The target is FabZ, the 3-hydroxyacyl-[acyl-carrier-protein] dehydratase of Caldanaerobacter subterraneus subsp. tengcongensis. Its site spans several strands, a loop and part of a helix.

Target sequence: MENKDIRKILPHRYPFLLVDRIIELEEGKRAVGIKNVTSNEPFFQGHFPDNPIMPGVLIVEALAQVAGIAVMNVEEFKGKLGLFAGIDKCRFKKVVRPGDQLILEVSIDSIRMGLVKAKGVAKVGEEIAATAELMFVMAEE

Starting antibody Fv: VH: QVQLVQSGAEVKKPGASVKVSCKAFGYTSIDYYIHWVRQAPGQGLEWVGWIYPKSGETNYAQKFQGRVTMTRDTSISTAYMELSRLRSDDTAVYYCARNDNSDITSAIWGQGTMVTVSS VL: DIQMTQSPSSVSASVGDRVTIACRASESIMSVYNWYQQRPGKAPQLLIYAATYLKSGVPSRFSGSGSGTDFTLTINSLQPEDFATYYCQQRNDLSVTFGGGTKLEIK

Backbone model:
């Protein structure tokens, strides 16, 4: 799934659309996405001028966008808004820098009554950079 | 356009059972949950449980475990709640409510069914 | 099951007043918190979902706030149609719990 296809599923656009490509997708169950972290990212202007580090919260946001693709690619969920309801057990284990490629692995634990629970793992190579448990509410605007 | 129409009022004696129906009209989604919520006269709302009509899976509040059974007949778009071994404190209006699995705000409530338990 | 404690149980207020209703969950678990309005003789209607989001069509004088175990519903500048009973609701992917309700009466 290329970036142009992601834009048909997610409402996010530059500079907030973080997911470059989806490489594995099982609708409603799991997805694996790619984020290439480059020197041109707008957040490196402020985070930090002399030491470029991807903000941990944006790694979690990227995981959330992959989760959204896993859920919203289902026809019934198209056109719905996925809104964060919670983030739990979030840990950051490796600093992410320009030149890194994030592999964003998301599994969906449940979709019930407008609630989505998911687990996310972000990796650089074989090393875990971040983990989190995510909850969203699904709503029609 | 979606509407939930419930069965009529019931009067029961202690120890009996009651089965309330909830029929849906005008469906726009097939992936939803049916909740049952009751309200004793002059009291607050109390969640009884839900049924997922696609699979028949249910989950009940602890208070009702062993006394409530929720079922459905998908051919007639109808959900049922049966409460057994009735007591006077089961006297309440029983509501069904539907939430689409894709929209937390989609809640639609039935008109309620009064169940009176008296000796 | 989570228990929801709602206060006050009733409040008397005048048109134009500001009213705040509080709700407390017995545990802090990952869940969402909603607010419902119930007018006499009617089924409950959703006002606020996930603590702070207004359902479409709900007037902006309603607002929700809070996190963890403590949540509030605020009504700015009460209107005659706002005199009703209000319930908070906790729900996760398995279960639902309502607060005891707050009856809002005209003074």

Numbering is sequential along each chain. H: and L: mark the antibody's heavy and light chains, and unprefixed residues belong to FabZ. The site's loop, Met113 and Gly114, lies near hydrophobic Leu115 and Val137 and charged Glu76, Lys80, Arg112 and Lys117. All structures and binding effects here are computed and await experimental confirmation.

Problem: The H:S29F + H:D31N + H:N101S + L:R91L variant and the starting design are predicted to bind about equally. True or false?

Solution: False; predicted binding is worse, so the start remains the working design. The shorter H:Ser101 hydrogen-bonds to Glu76 but gives up asparagine's bonds to the backbone from Ile111 to Met113. H:Phe29 loses serine's bond to Glu76. These losses may outweigh L:Leu91's new packing against Met113 and Leu115.

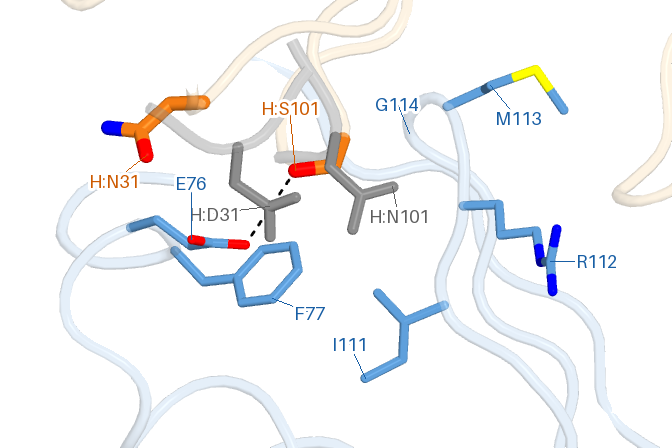
H:N101S + H:D31N near Glu76 and Ile111 to Gly114, with old side chains gray, new ones orange and target residues blue. These views use one predicted model apiece and draw its polar contacts as dashes; the discussion ignores those that don't recur across predictions.

Problem: Can H:N101R + L:Y53N + L:R91M out-bind the working design?

Solution: Yes, it is predicted to, and it becomes the working design. L:Met91 trades arginine's hydrogen bond to the Met113 backbone for packing against Met113 and Leu115, plausibly a better match for these nonpolar side chains. H:Arg101 keeps the Ile111 and Gly114 contacts, while L:Asn53 largely lets go of Leu83. No mutation can be credited alone.

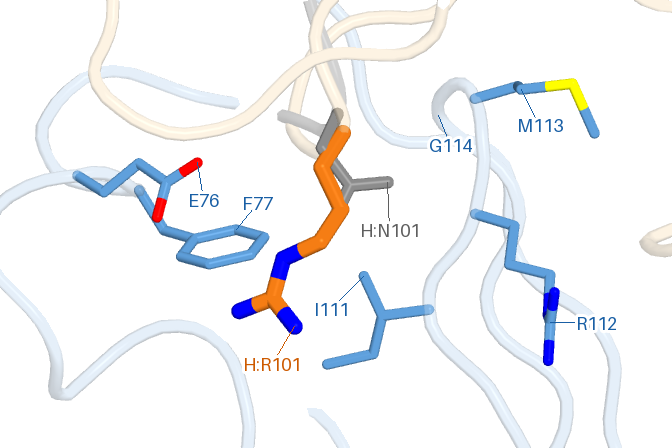
H:N101R with Glu76, Phe77 and Ile111 to Gly114.

Problem: Would you assess whether H:I34T + H:D100L makes a better or a worse binder?

Solution: A far worse one, by prediction. H:Ile34 has no steady target contact, and H:Asp100 only grazes Met113 and Gly114. The variant cannot be placed reliably on FabZ, so contacts cannot explain the drop.

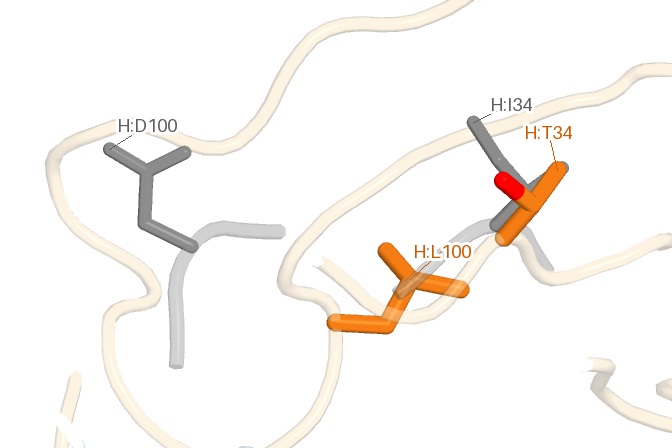
H:D100L + H:I34T, with the old binder laid onto the new pose.

Problem: H:D31N + H:Y32S + H:N99Q + H:D100L leaves predicted binding about the same. True or false?

Solution: False; predicted binding improves, and these mutations are carried forward. H:Asn31 replaces a negative charge beside Glu76 with a hydrogen bond. H:Gln99, longer than asparagine, reaches Met113 and bonds to its backbone. Both plausibly help. H:Leu100 merely brushes the loop, and its presence here suggests it does not alone explain the previous drop.

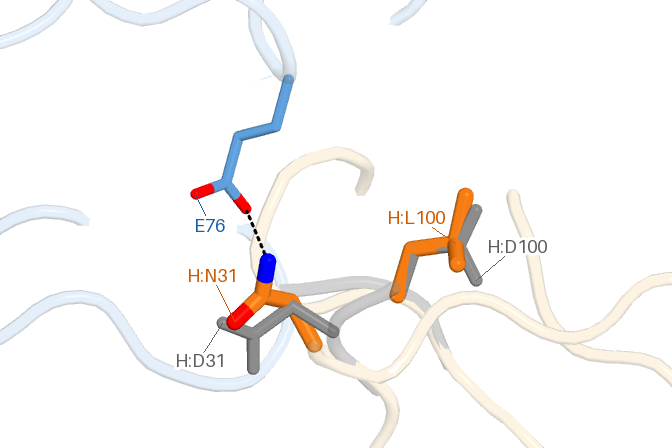
H:D31N + H:D100L with Glu76.

Problem: Can H:P53F + H:L100E out-bind the working design?

Solution: No, it ties in the prediction and is not kept. H:Glu100 gains a salt bridge to Lys80, while H:Phe53, like the proline, has no steady target contact. The cost of stripping water from the charges may offset the bridge.

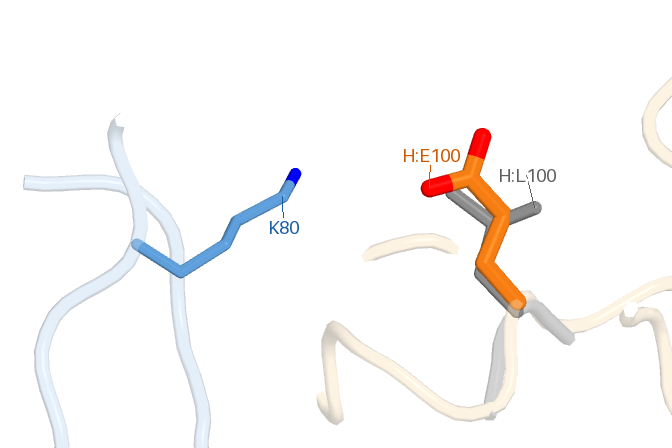
H:L100E with Lys80.

Problem: Does H:N31R + H:Q99I + L:Y33F + L:N92S make a better or a worse binder?

Solution: A worse one, as modelled. H:Arg31 turns the Glu76 hydrogen bond into a salt bridge, but H:Ile99 has no polar group to bond to the Met113 backbone, which may cost more. Neither light-chain position makes much contact before or after.

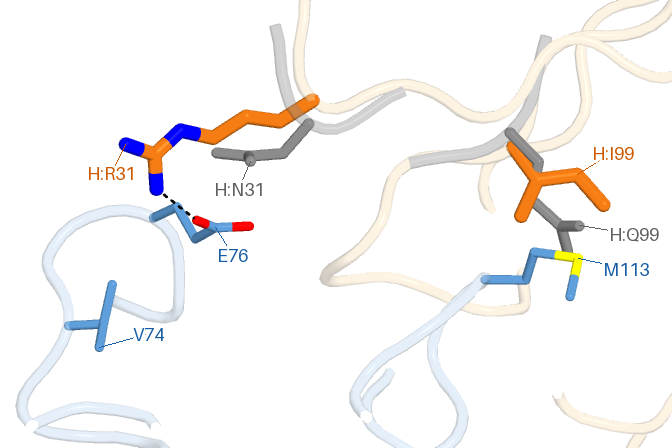
H:N31R + H:Q99I with Val74, Glu76 and Met113.

Problem: H:W50L + H:Q99W + H:I104Y is expected to bind about as well as the working design. True or false?

Solution: False; it is expected to bind far worse. In the working design, H:Trp50 rests against Arg112 and Met113, H:Gln99 holds Met113, and H:Ile104 lies on Val137. Resizing them all may spoil the fit, but the new pose is too uncertain to tell.

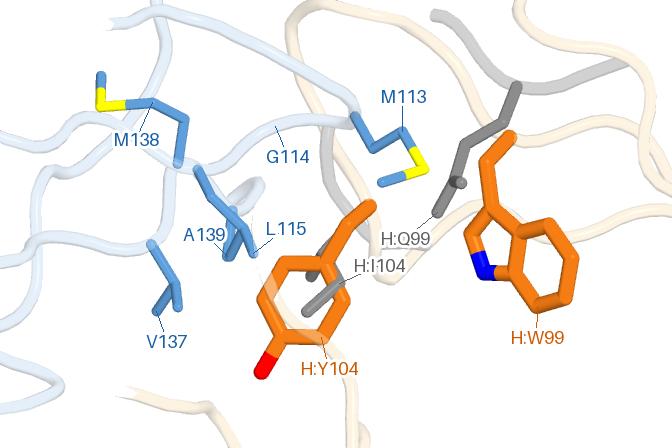
H:I104Y + H:Q99W with Met113 to Leu115 and Val137 to Ala139.

Problem: Can H:N31D + H:K54D + H:Q99I + L:A51T out-bind the working design?

Solution: No, its predicted binding falls short. H:Asp31 puts a negative charge back beside Glu76, and H:Ile99 touches Met113 without bonding to its backbone. Either could hurt. The other mutated positions stay out of steady contact.

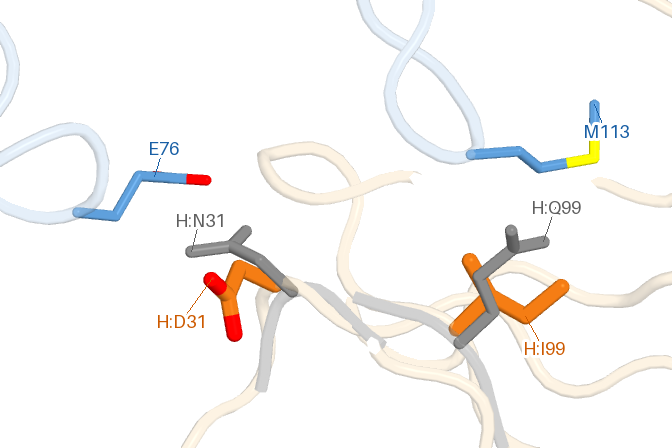
H:N31D + H:Q99I with Glu76 and Met113.

Problem: Could you judge whether H:S55D + H:A107I gives a better or a worse binder?

Solution: A slightly better one, by prediction, and it becomes the working design. Neither position steadily touches FabZ before or after, so direct contacts do not explain the gain.

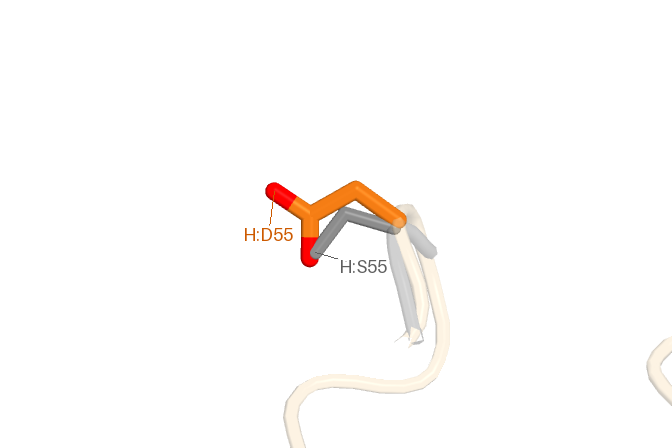
A close-up of H:S55D.

Problem: H:Y33M + L:M91V + L:D93S leaves computed binding about equal. True or false?

Solution: False; computed binding is worse. L:Ser93 loses aspartate's salt bridges to Arg112 and Lys117 and its hydrogen bond to Ser110. The shorter L:Val91 no longer reaches Leu115. H:Met33 preserves packing against Arg112 and Met113, so the light-chain losses seem the likelier cause.

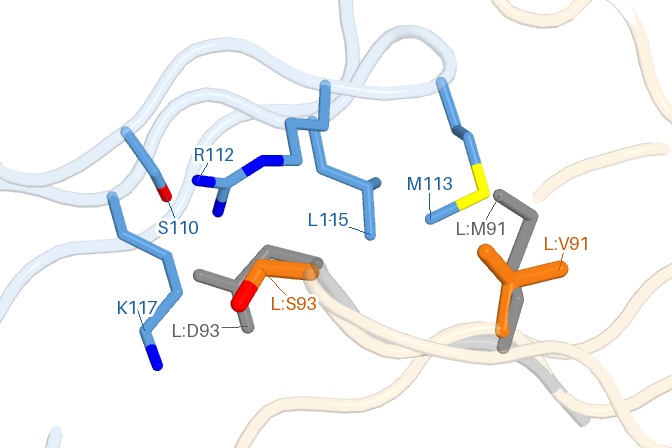
L:D93S + L:M91V with Ser110, Arg112, Met113, Leu115 and Lys117.

Problem: Can H:Q99V + H:R101W + H:I104P out-bind the working design?

Solution: No, it is predicted to fall far short. H:Pro104, lacking a backbone NH, loses the backbone bond to Met138, and H:Val99 loses the bond to Met113. H:Trp101 adds packing against Val74 and Phe77 but forfeits the salt bridge that arginine makes with Glu76 in the working design. The added packing apparently cannot replace these polar contacts.

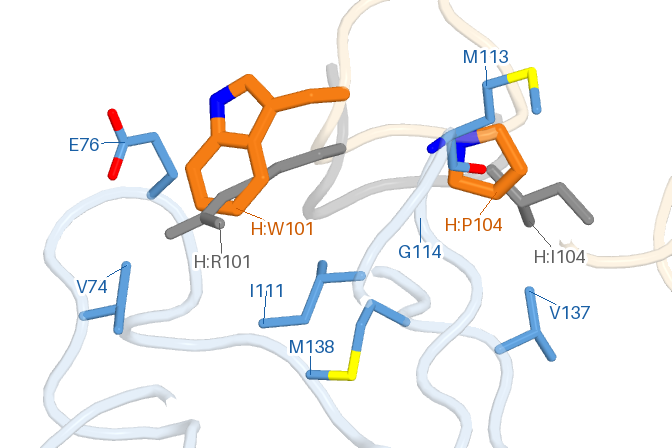
H:R101W + H:I104P with Val74, Glu76, Gly114, Val137 and Met138.

Problem: Does H:T105V + L:M91L turn this into a better or a worse binder?

Solution: A worse one, as modelled. H:Val105 loses only threonine's faint contact with Ala139 and Glu140, and L:Leu91 still meets Met113 and Leu115. Branched leucine may fit less comfortably than flexible methionine, but the contacts give no clear explanation.

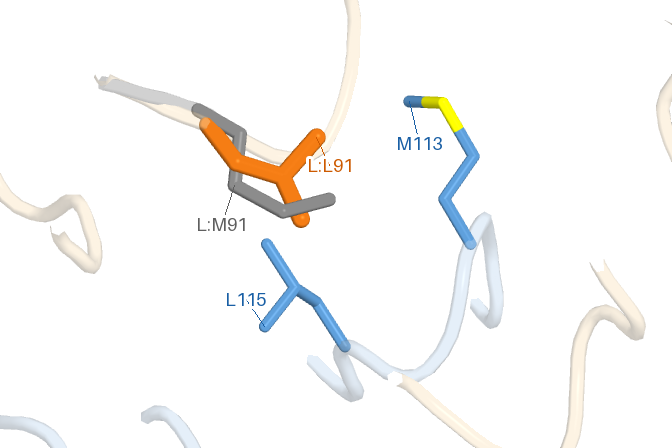
L:M91L with Met113 and Leu115.

Problem: H:Q99I + H:L100E + L:T52S and the working design have similar predicted binding. True or false?

Solution: False; the variant is predicted to bind worse. H:Ile99 again lacks glutamine's bond to the Met113 backbone, a plausible cause. H:Glu100 only skims Lys80 this time, forming no salt bridge, and L:Ser52 stays off the interface.

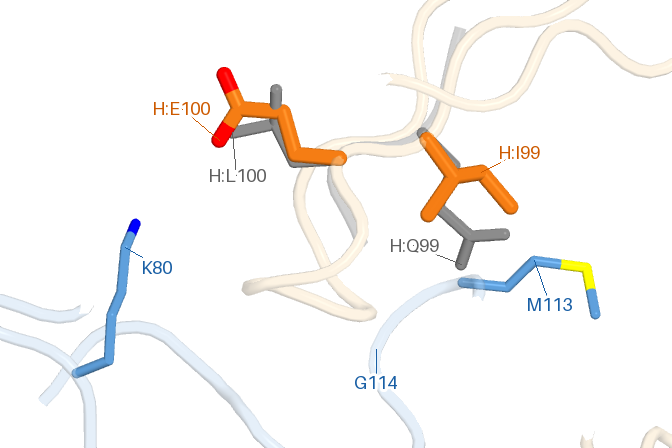
H:Q99I + H:L100E with Lys80, Met113 and Gly114.

Problem: Can H:Q99N + H:L100S + H:R101S + L:N53R out-bind the working design?

Solution: No, its predicted binding is far weaker. H:Asn99 keeps the Met113 bond, and L:Arg53 gains packing against Leu83. However, H:Ser101 offers Glu76 a hydrogen bond in place of a salt bridge, and H:Asn31 loses hold of that residue. A looser grip on the helix may be responsible.

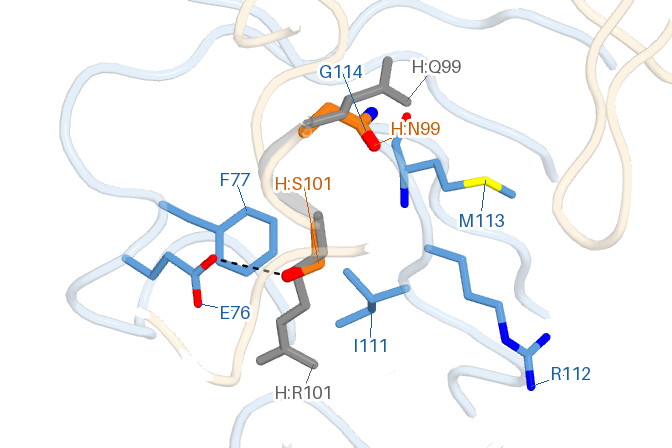
H:R101S + H:Q99N with Glu76, Phe77 and Ile111 to Gly114.

Problem: Would you assess whether H:W50F + H:I104Y makes a better or a worse binder?

Solution: A worse one, by prediction. The smaller H:Phe50 retains Met113 but loses Arg112. H:Tyr104 keeps isoleucine's contacts and adds Leu115, yet neighbouring H:Asp103 stops packing against Lys80 and Ala139, perhaps because the bulky ring shifts the antibody's loop.

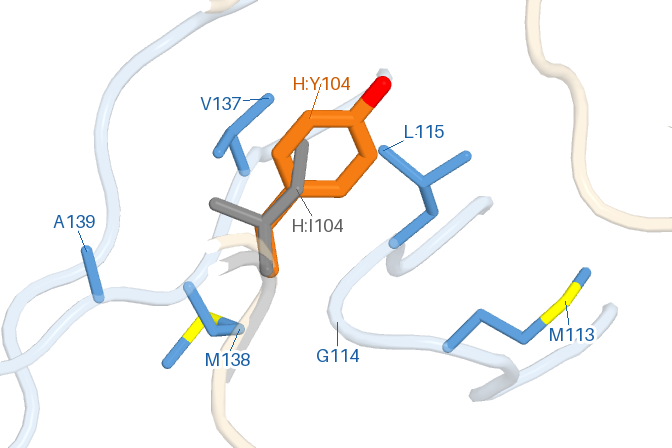
H:I104Y with Gly114, Leu115, Val137 and Met138.

The best design overall carries H:D31N + H:Y32S + H:S55D + H:N99Q + H:D100L + H:N101R + H:A107I + L:Y53N + L:R91M. It is predicted to bind far better than the start, with a confidently modelled interface.

Final sequence: VH: QVQLVQSGAEVKKPGASVKVSCKAFGYTSINSYIHWVRQAPGQGLEWVGWIYPKDGETNYAQKFQGRVTMTRDTSISTAYMELSRLRSDDTAVYYCARQLRSDITSIIWGQGTMVTVSS VL: DIQMTQSPSSVSASVGDRVTIACRASESIMSVYNWYQQRPGKAPQLLIYAATNLKSGVPSRFSGSGSGTDFTLTINSLQPEDFATYYCQQMNDLSVTFGGGTKLEIK

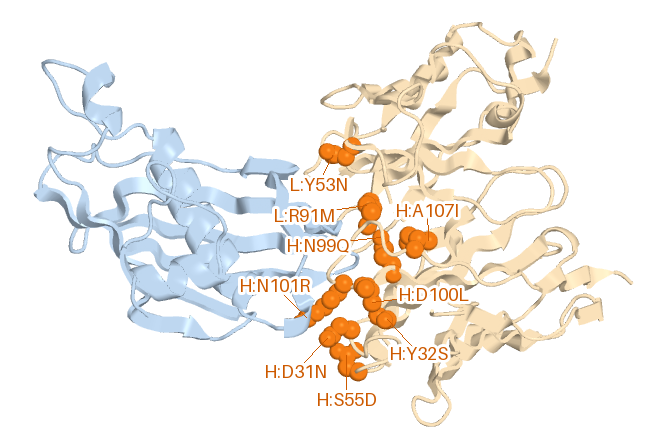
The final complex, with FabZ pale blue, the antibody pale orange and side chains that differ from the start as orange spheres.

The predictions favor a binder that encloses Met113, using aromatic H:Tyr33, H:His35 and H:Trp50, a flexible hydrophobic L:Met91 that also reaches Leu115, and a polar H:Gln99 that bonds to the loop's backbone. Alongside, H:Ile104 covers Val137 and pairs backbones with Met138. Around this core they favor complementary polar groups: neutral H:Asn31 and positive H:Arg101 for Glu76, and acidic H:Glu57, H:Asp103 and L:Asp93 for Arg112, Lys80 and Lys117 respectively.

Because the mutations come in groups, individual preferences remain inferences. The predictions argue against an acid facing Glu76, a nonpolar replacement for H:Gln99, serine or tryptophan for H:Arg101, proline or tyrosine for H:Ile104, shrinking H:Trp50 or L:Met91, and neutralizing L:Asp93. A new salt bridge or extra packing does not by itself ensure better predicted binding.